# Shaping a minibinder against a Bacteroidota phosphoribosylpyrophosphate synthetase

The target is a protein from Bacteroidota annotated as phosphoribosylpyrophosphate synthetase, possibly a single domain of it.

Target sequence: MKNYNSLNDALKDLRQRGYTANFKTQKVCLYCGDLDMRLDPQDFNVDESYRFPENINGVSCLLLAITSSGGLKGTLLDDYNTGPANINEAMMEKLNAHIQHAISG

The site runs from helical G33–L35 through a strand, D36–L39, into a loop bearing D40, Q42 and D43. Nearby lie strand residues S68 and L72, and S69 and G70 in a loop. The binder, a 91-residue miniprotein, faces this surface with its second and third helices.

Starting binder sequence: GAKKKILKLLKKYAKKFGKYNSRAEYKTKQFLQFAKRAQSKSLAMLKLKFKYNLIQLMHNLRKYLPKYKKEVEKFEKELEKLIEEYLKENQ

Modelled complex:
Amino acid sequence: MKNYNSLNDALKDLRQRGYTANFKTQKVCLYCGDLDMRLDPQDFNVDESYRFPENINGVSCLLLAITSSGGLKGTLLDDYNTGPANINEAMMEKLNAHIQHAISG
Amino acid sequence: GAKKKILKLLKKYAKKFGKYNSRAEYKTKQFLQFAKRAQSKSLAMLKLKFKYNLIQLMHNLRKYLPKYKKEVEKFEKELEKLIEEYLKENQ
């Protein structure tokens, strides 16, 4: 994993490295709107993860580099203020969302 | 046109694969729903949508139907031919 000074730098580098699809979370899958493509938990892996502290209002974001089992590479930018309020257990295990126990603890 | 043939083929093979493996049936039906709704103002984007969704489908079918390689290959060839025909209709 690399150290990036900003979200924009991370996104630029990841896109240059082929992570060009844009994913968003849904309750049971990842969705790529540009391709109308759904990836169930078994259909993807998280290659890299980055967390960026954002401004003083306390909102941070999680940036994931993701590869589908079929080879599609993309990013997931998860902002707790705009992310799904509830994802199922299988999606939680794949997205590693609880691995940062500082949020829960 | 070719879109109706694609949907008919997908319905046929979803049922056929479902006799062997319910996950294969699910993935084929997932592609069926994609194919029903697929559209784009750009032929290049429509090609891209079909390309990546097909790659993912075939990866999953090979994973779930390892004992049925010939049937999966036949399905892939038939589906690719119909997709190519459909894309030519949208030039």

All structures and binding effects here are computed, and only experiments could confirm them. Substitutions always refer to the binder, and each mutant is compared with the parent sequence, the best design up to that point.

## The edges of the site

H59N, in helix 3, is predicted to impair binding. The histidine rests against target S69, whereas asparagine hydrogen-bonds to that serine's side chain and backbone and touches target G70. These added contacts do not explain the loss.

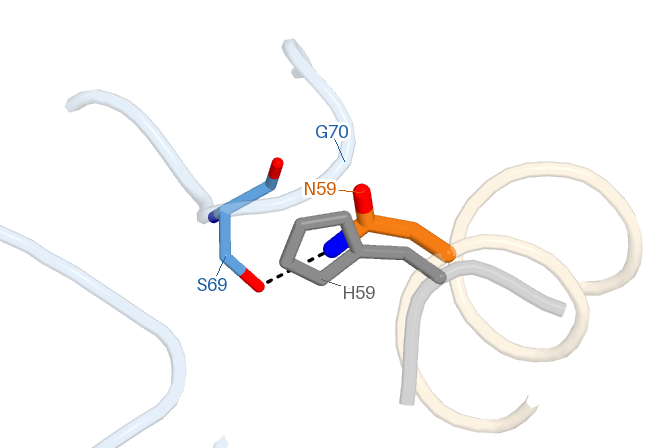
H59N beside target S69 and G70, with the old side chain gray, the new one orange and target residues blue. The close-ups each come from a single predicted structure, whose polar contacts are dashed; the text follows the consensus of the predictions, so the two can differ.

Y26H/K49R is predicted to improve binding. In helix 2, a tyrosine that only grazes target D40 gives way to a histidine that hydrogen-bonds to it. In helix 3, arginine keeps the lysine's contact with target L35 and adds a hydrogen bond to the D34 backbone. Either could contribute, and both enter the parent sequence.

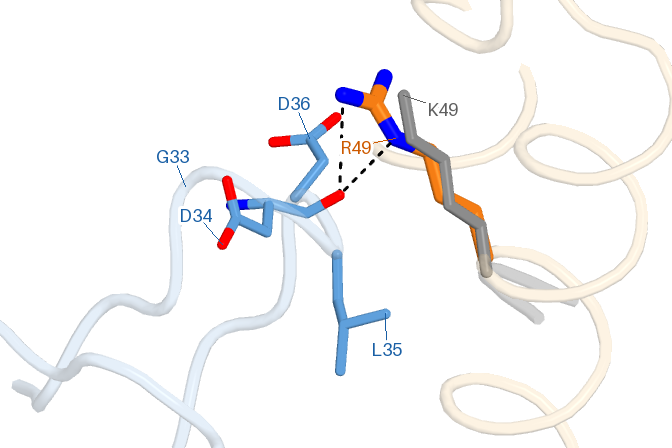
K49R with target G33, D34, L35 and D36.

## Helix 3 and the central strand

For Y52I/N60Q, the prediction is greatly impaired binding. Isoleucine retains the tyrosine's contacts with target L35 and L72 and adds M37, while glutamine hydrogen-bonds to target D43 and S69, which the asparagine scarcely reaches. Neither the contacts nor this pairing reveals the cause.

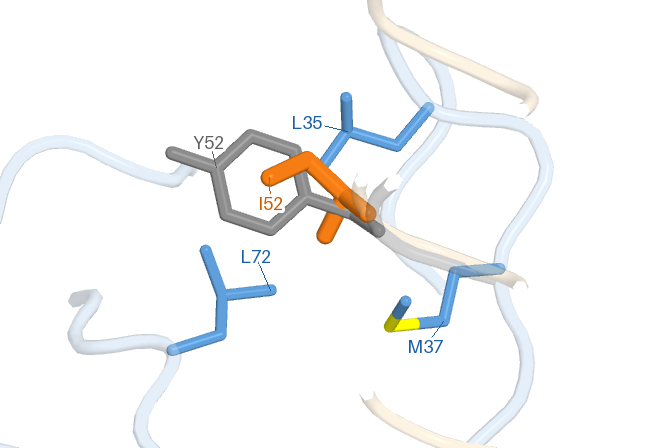
Y52I with target L35, M37 and L72.

R49Y/N53E/N60L is predicted to impair binding severely, and the mutant cannot be placed reliably on the target. In the parent, binder R49 and N53 hydrogen-bond to the target backbone at D34 and L35, while N60 is peripheral. Glutamate cannot donate a hydrogen bond as asparagine does and brings negative charge to an acidic site, one plausible cause among several.

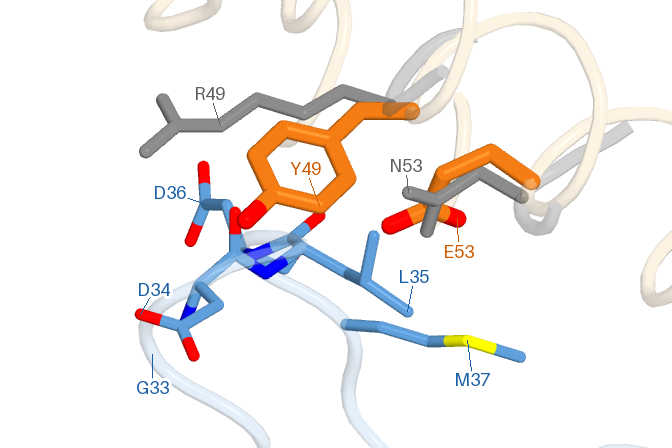
R49Y and N53E near target G33–M37, with the mutant laid onto the parent's pose.

Binding is also predicted to be strongly impaired by R37E/L48F/Q56H, again with no dependable binding geometry. The parent's R37 forms a salt bridge with target D36, and its L48 touches L35. Its Q56 lies against target M37 and L39 and hydrogen-bonds to S68, S69 and the G70 backbone. With all these disturbed together, no single substitution can be blamed.

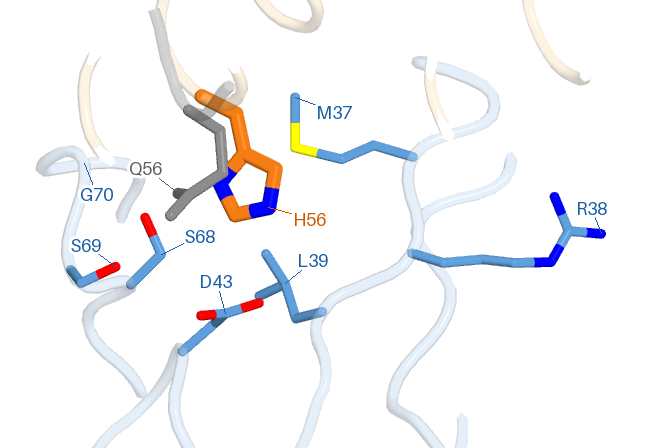
Q56H with target M37–L39, D43 and S68–G70.

N53F/Q56E is predicted to impair binding sharply. Phenylalanine loses the asparagine's bond to the target L35 backbone and finds no stable partner. Glutamate keeps only the M37 contact, perhaps because it lacks glutamine's hydrogen-bond donor. Binder R49 and H59 lose backbone bonds too, and new contacts from binder R23 to target Q42 and D43 apparently cannot compensate.

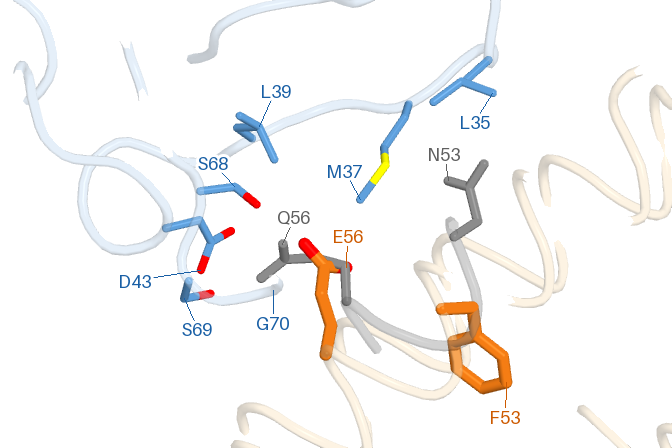
Q56E and N53F with target L35, M37, L39, D43 and S68–G70.

## The aspartates and the L35 patch

In helix 2, Q30Y/R37E is predicted to impair binding. Tyrosine preserves the glutamine's hydrogen bond to target D40 and leans against R38 and D40. Glutamate removes an unfavorable pairing with target R38 but turns the D36 salt bridge into a like-charge encounter, which may be the greater cost.

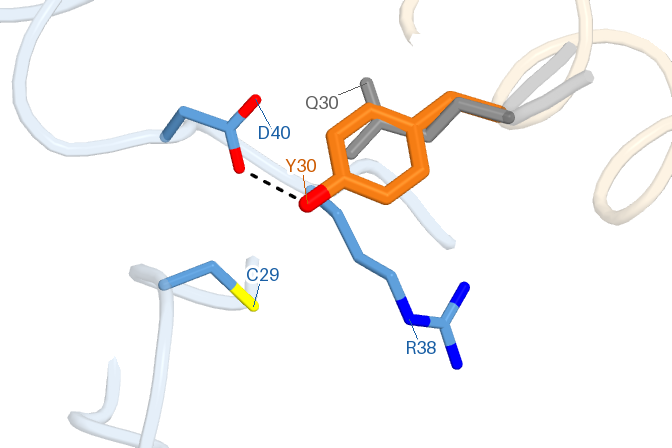
Q30Y with target C29, R38 and D40.

Y52L is predicted to improve binding and joins the parent sequence. Leucine stays against target L35 but gives up L72, and binder Q56 loses touch with M37. Leucine suits both a helix and a nonpolar neighbor, although the reduced contacts do not themselves account for the gain.

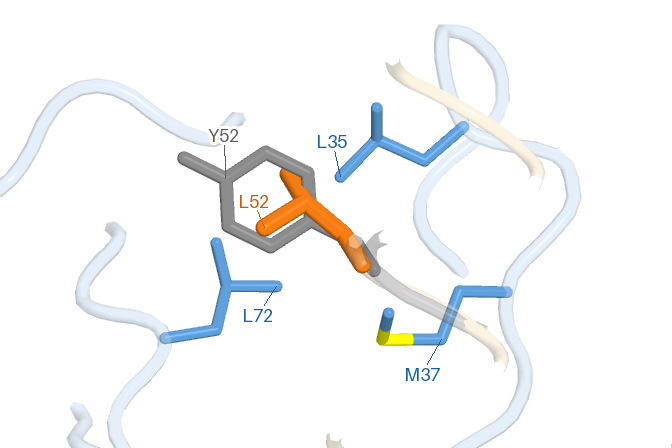
Y52L with target L35, M37 and L72.

With R49I/Y64F, the prediction is impaired binding. Isoleucine still touches target L35 but cannot make arginine's bond to the D34 backbone, and binder L48 loses its L35 contact. Farther along helix 3, phenylalanine gives up the tyrosine's faint contact with target Q42. The two effects cannot be separated.

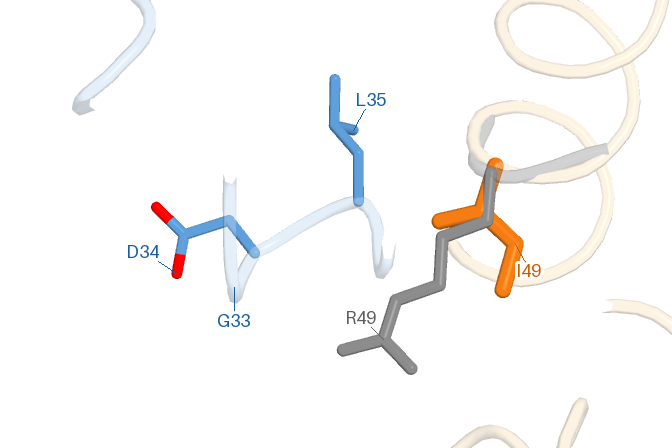
R49I with target G33, D34 and L35.

K27S is predicted to leave binding essentially unchanged, so the parent is kept. The helix 2 lysine forms salt bridges with target D40 and D43, whereas serine merely brushes D43. New contacts from binder R23, Q56 and N60 may offset the loss, or the salt bridges may be worth little once the cost of shedding water is paid.

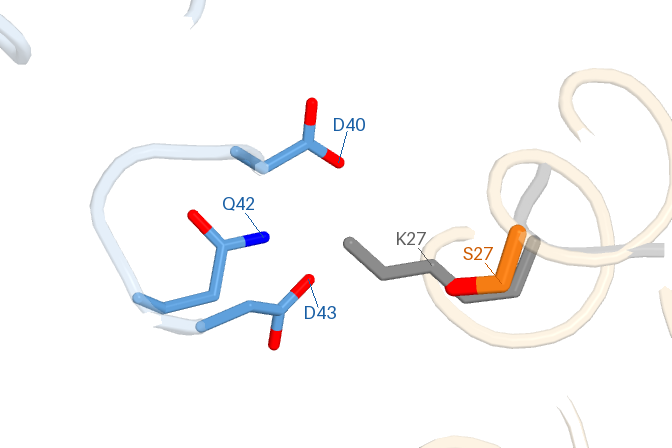
K27S with target D40, Q42 and D43.

R49A likewise makes little predicted difference and is not adopted. Alanine touches target L35 but lacks the hydrogen bond to the D34 backbone. That bond therefore seems dispensable, and its loss is unlikely by itself to explain R49I/Y64F.

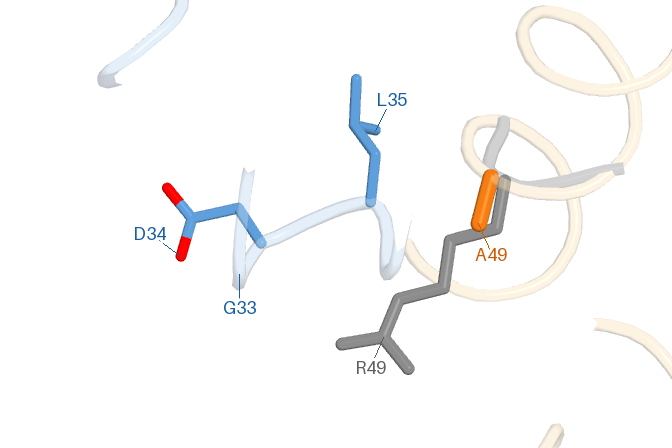
R49A with target G33, D34 and L35.

## The S68–G70 segment and its surroundings

Q56H on its own is predicted to impair binding greatly. Histidine touches only target D43, abandoning the glutamine's contact with L39 and its hydrogen bonds to S68, S69 and G70. A rigid ring probably cannot place donors and acceptors where the flexible amide does. This substitution could suffice to explain the earlier R37E/L48F/Q56H result.

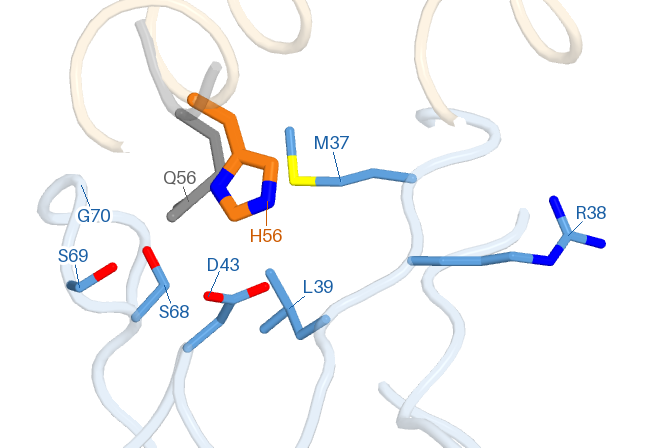
Q56H alone, with target M37–L39, D43 and S68–G70.

R49Q/Q56R/K63M is predicted to impair binding severely and leaves the binder's placement uncertain. The parent's K63 only skims target Q42, and position 49 tolerates losing its bond to D34. Suspicion thus falls on Q56R, whose long, charged side chain may not fit beside target S68–G70, though it is not tested alone.

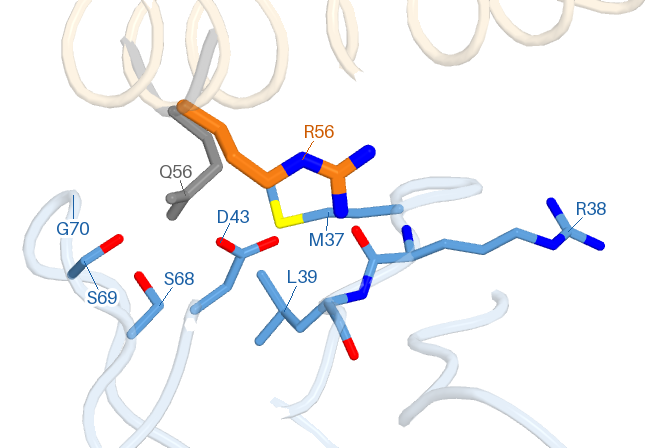
Q56R near target M37–L39, D43 and S68–G70, with the mutant laid onto the parent's pose.

Strongly impaired binding is predicted for H26Q/R37E/L52Y. Tyrosine regains target L72, and binder R49 bonds to the G33 backbone. However, helix 2 loses the hydrogen bonds from H26 and Q30 to target D40 and the salt bridge from R37 to D36. Loosening this helix's hold on the aspartates is a plausible explanation.

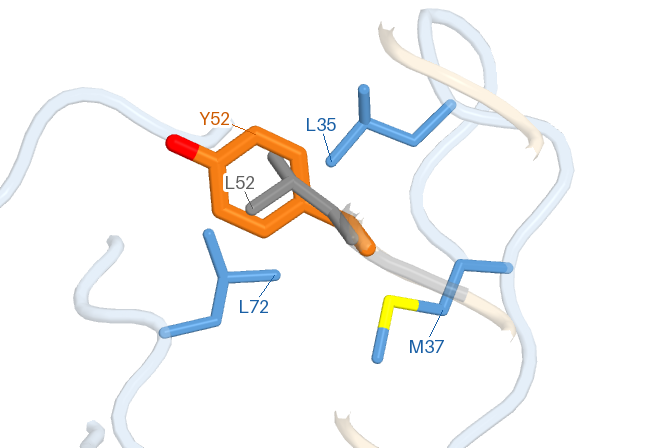
L52Y with target L35, M37 and L72.

K27S/L48Q/L52Y is predicted to improve binding and becomes the parent sequence. Serine gives up the salt bridges to target D40 and D43, and binder Y64 gains a hydrogen bond to D43. Glutamine keeps the leucine's contact with target L35, while tyrosine spans L35 and L72. Since K27S alone is neutral and L52Y reverses an earlier gain, L48Q may matter, but so may the combination.

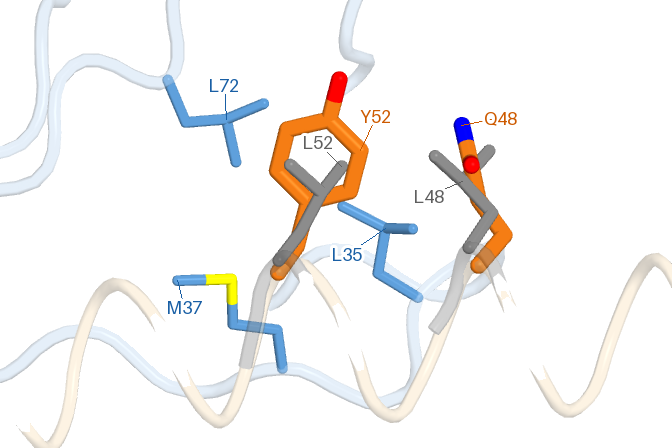
L52Y and L48Q with target L35, M37 and L72.

R37D/Y52L/H59S is predicted to have almost no net effect on binding and is not carried forward. Aspartate replaces the salt bridge to target D36 with a like-charge pairing, and leucine relinquishes L72. Serine trades the histidine's contact with target G70 for hydrogen bonds to S69. Added contacts from binder N60 and a salt bridge from binder K63 to target D43 may balance the losses.

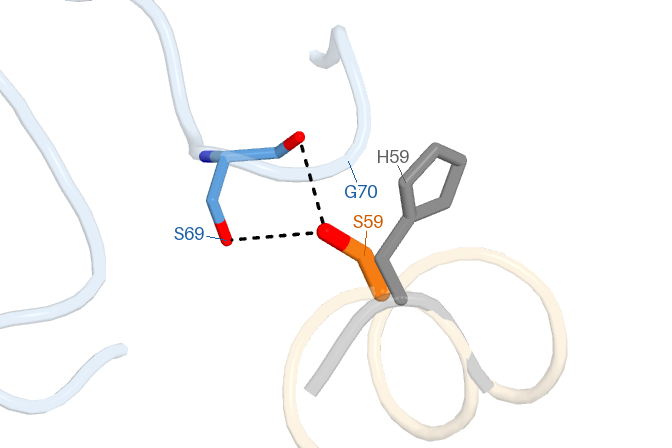
H59S with target S69 and G70.

## The interface as a whole

The best design carries Y26H/K27S/L48Q/K49R, with tyrosine restored at position 52. It is predicted to bind far better than the starting design, and its interface is modelled with confidence.

Final binder sequence: GAKKKILKLLKKYAKKFGKYNSRAEHSTKQFLQFAKRAQSKSLAMLKQRFKYNLIQLMHNLRKYLPKYKKEVEKFEKELEKLIEEYLKENQ

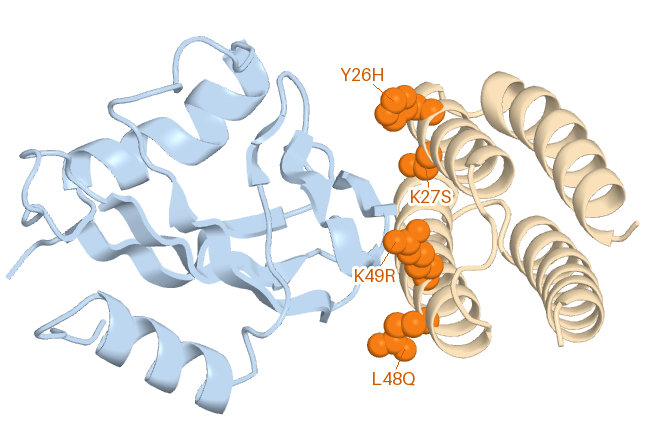
The final complex, with the target pale blue, the binder pale orange and side chains that differ from the start as orange spheres.

The predictions most clearly favor glutamine at binder position 56, lying against target M37 and L39 and hydrogen-bonding to S68–G70. Every mutant with histidine, glutamate or arginine there fares far worse. They also favor keeping N53, a small amide that reaches the target L35 backbone, although it is only ever replaced alongside other residues.

Around target L35, the predictions support tyrosine or leucine at binder position 52, depending on context, while the isoleucine mutant fares badly. Position 48 accommodates glutamine, and position 49 accepts arginine or alanine. At position 59, histidine is preferred to asparagine.

Toward the target's aspartates, the favored design offers neutral hydrogen-bond donors, with H26 and Q30 facing D40, and N60 and Y64 facing D43. A lysine at position 27 is unnecessary. Arginine at binder position 37 pairs with target D36, and every mutant with glutamate there ranks lower, though one with aspartate holds level. The predictions chiefly warn against disturbing the central amides, and against assuming that more contacts mean a better design.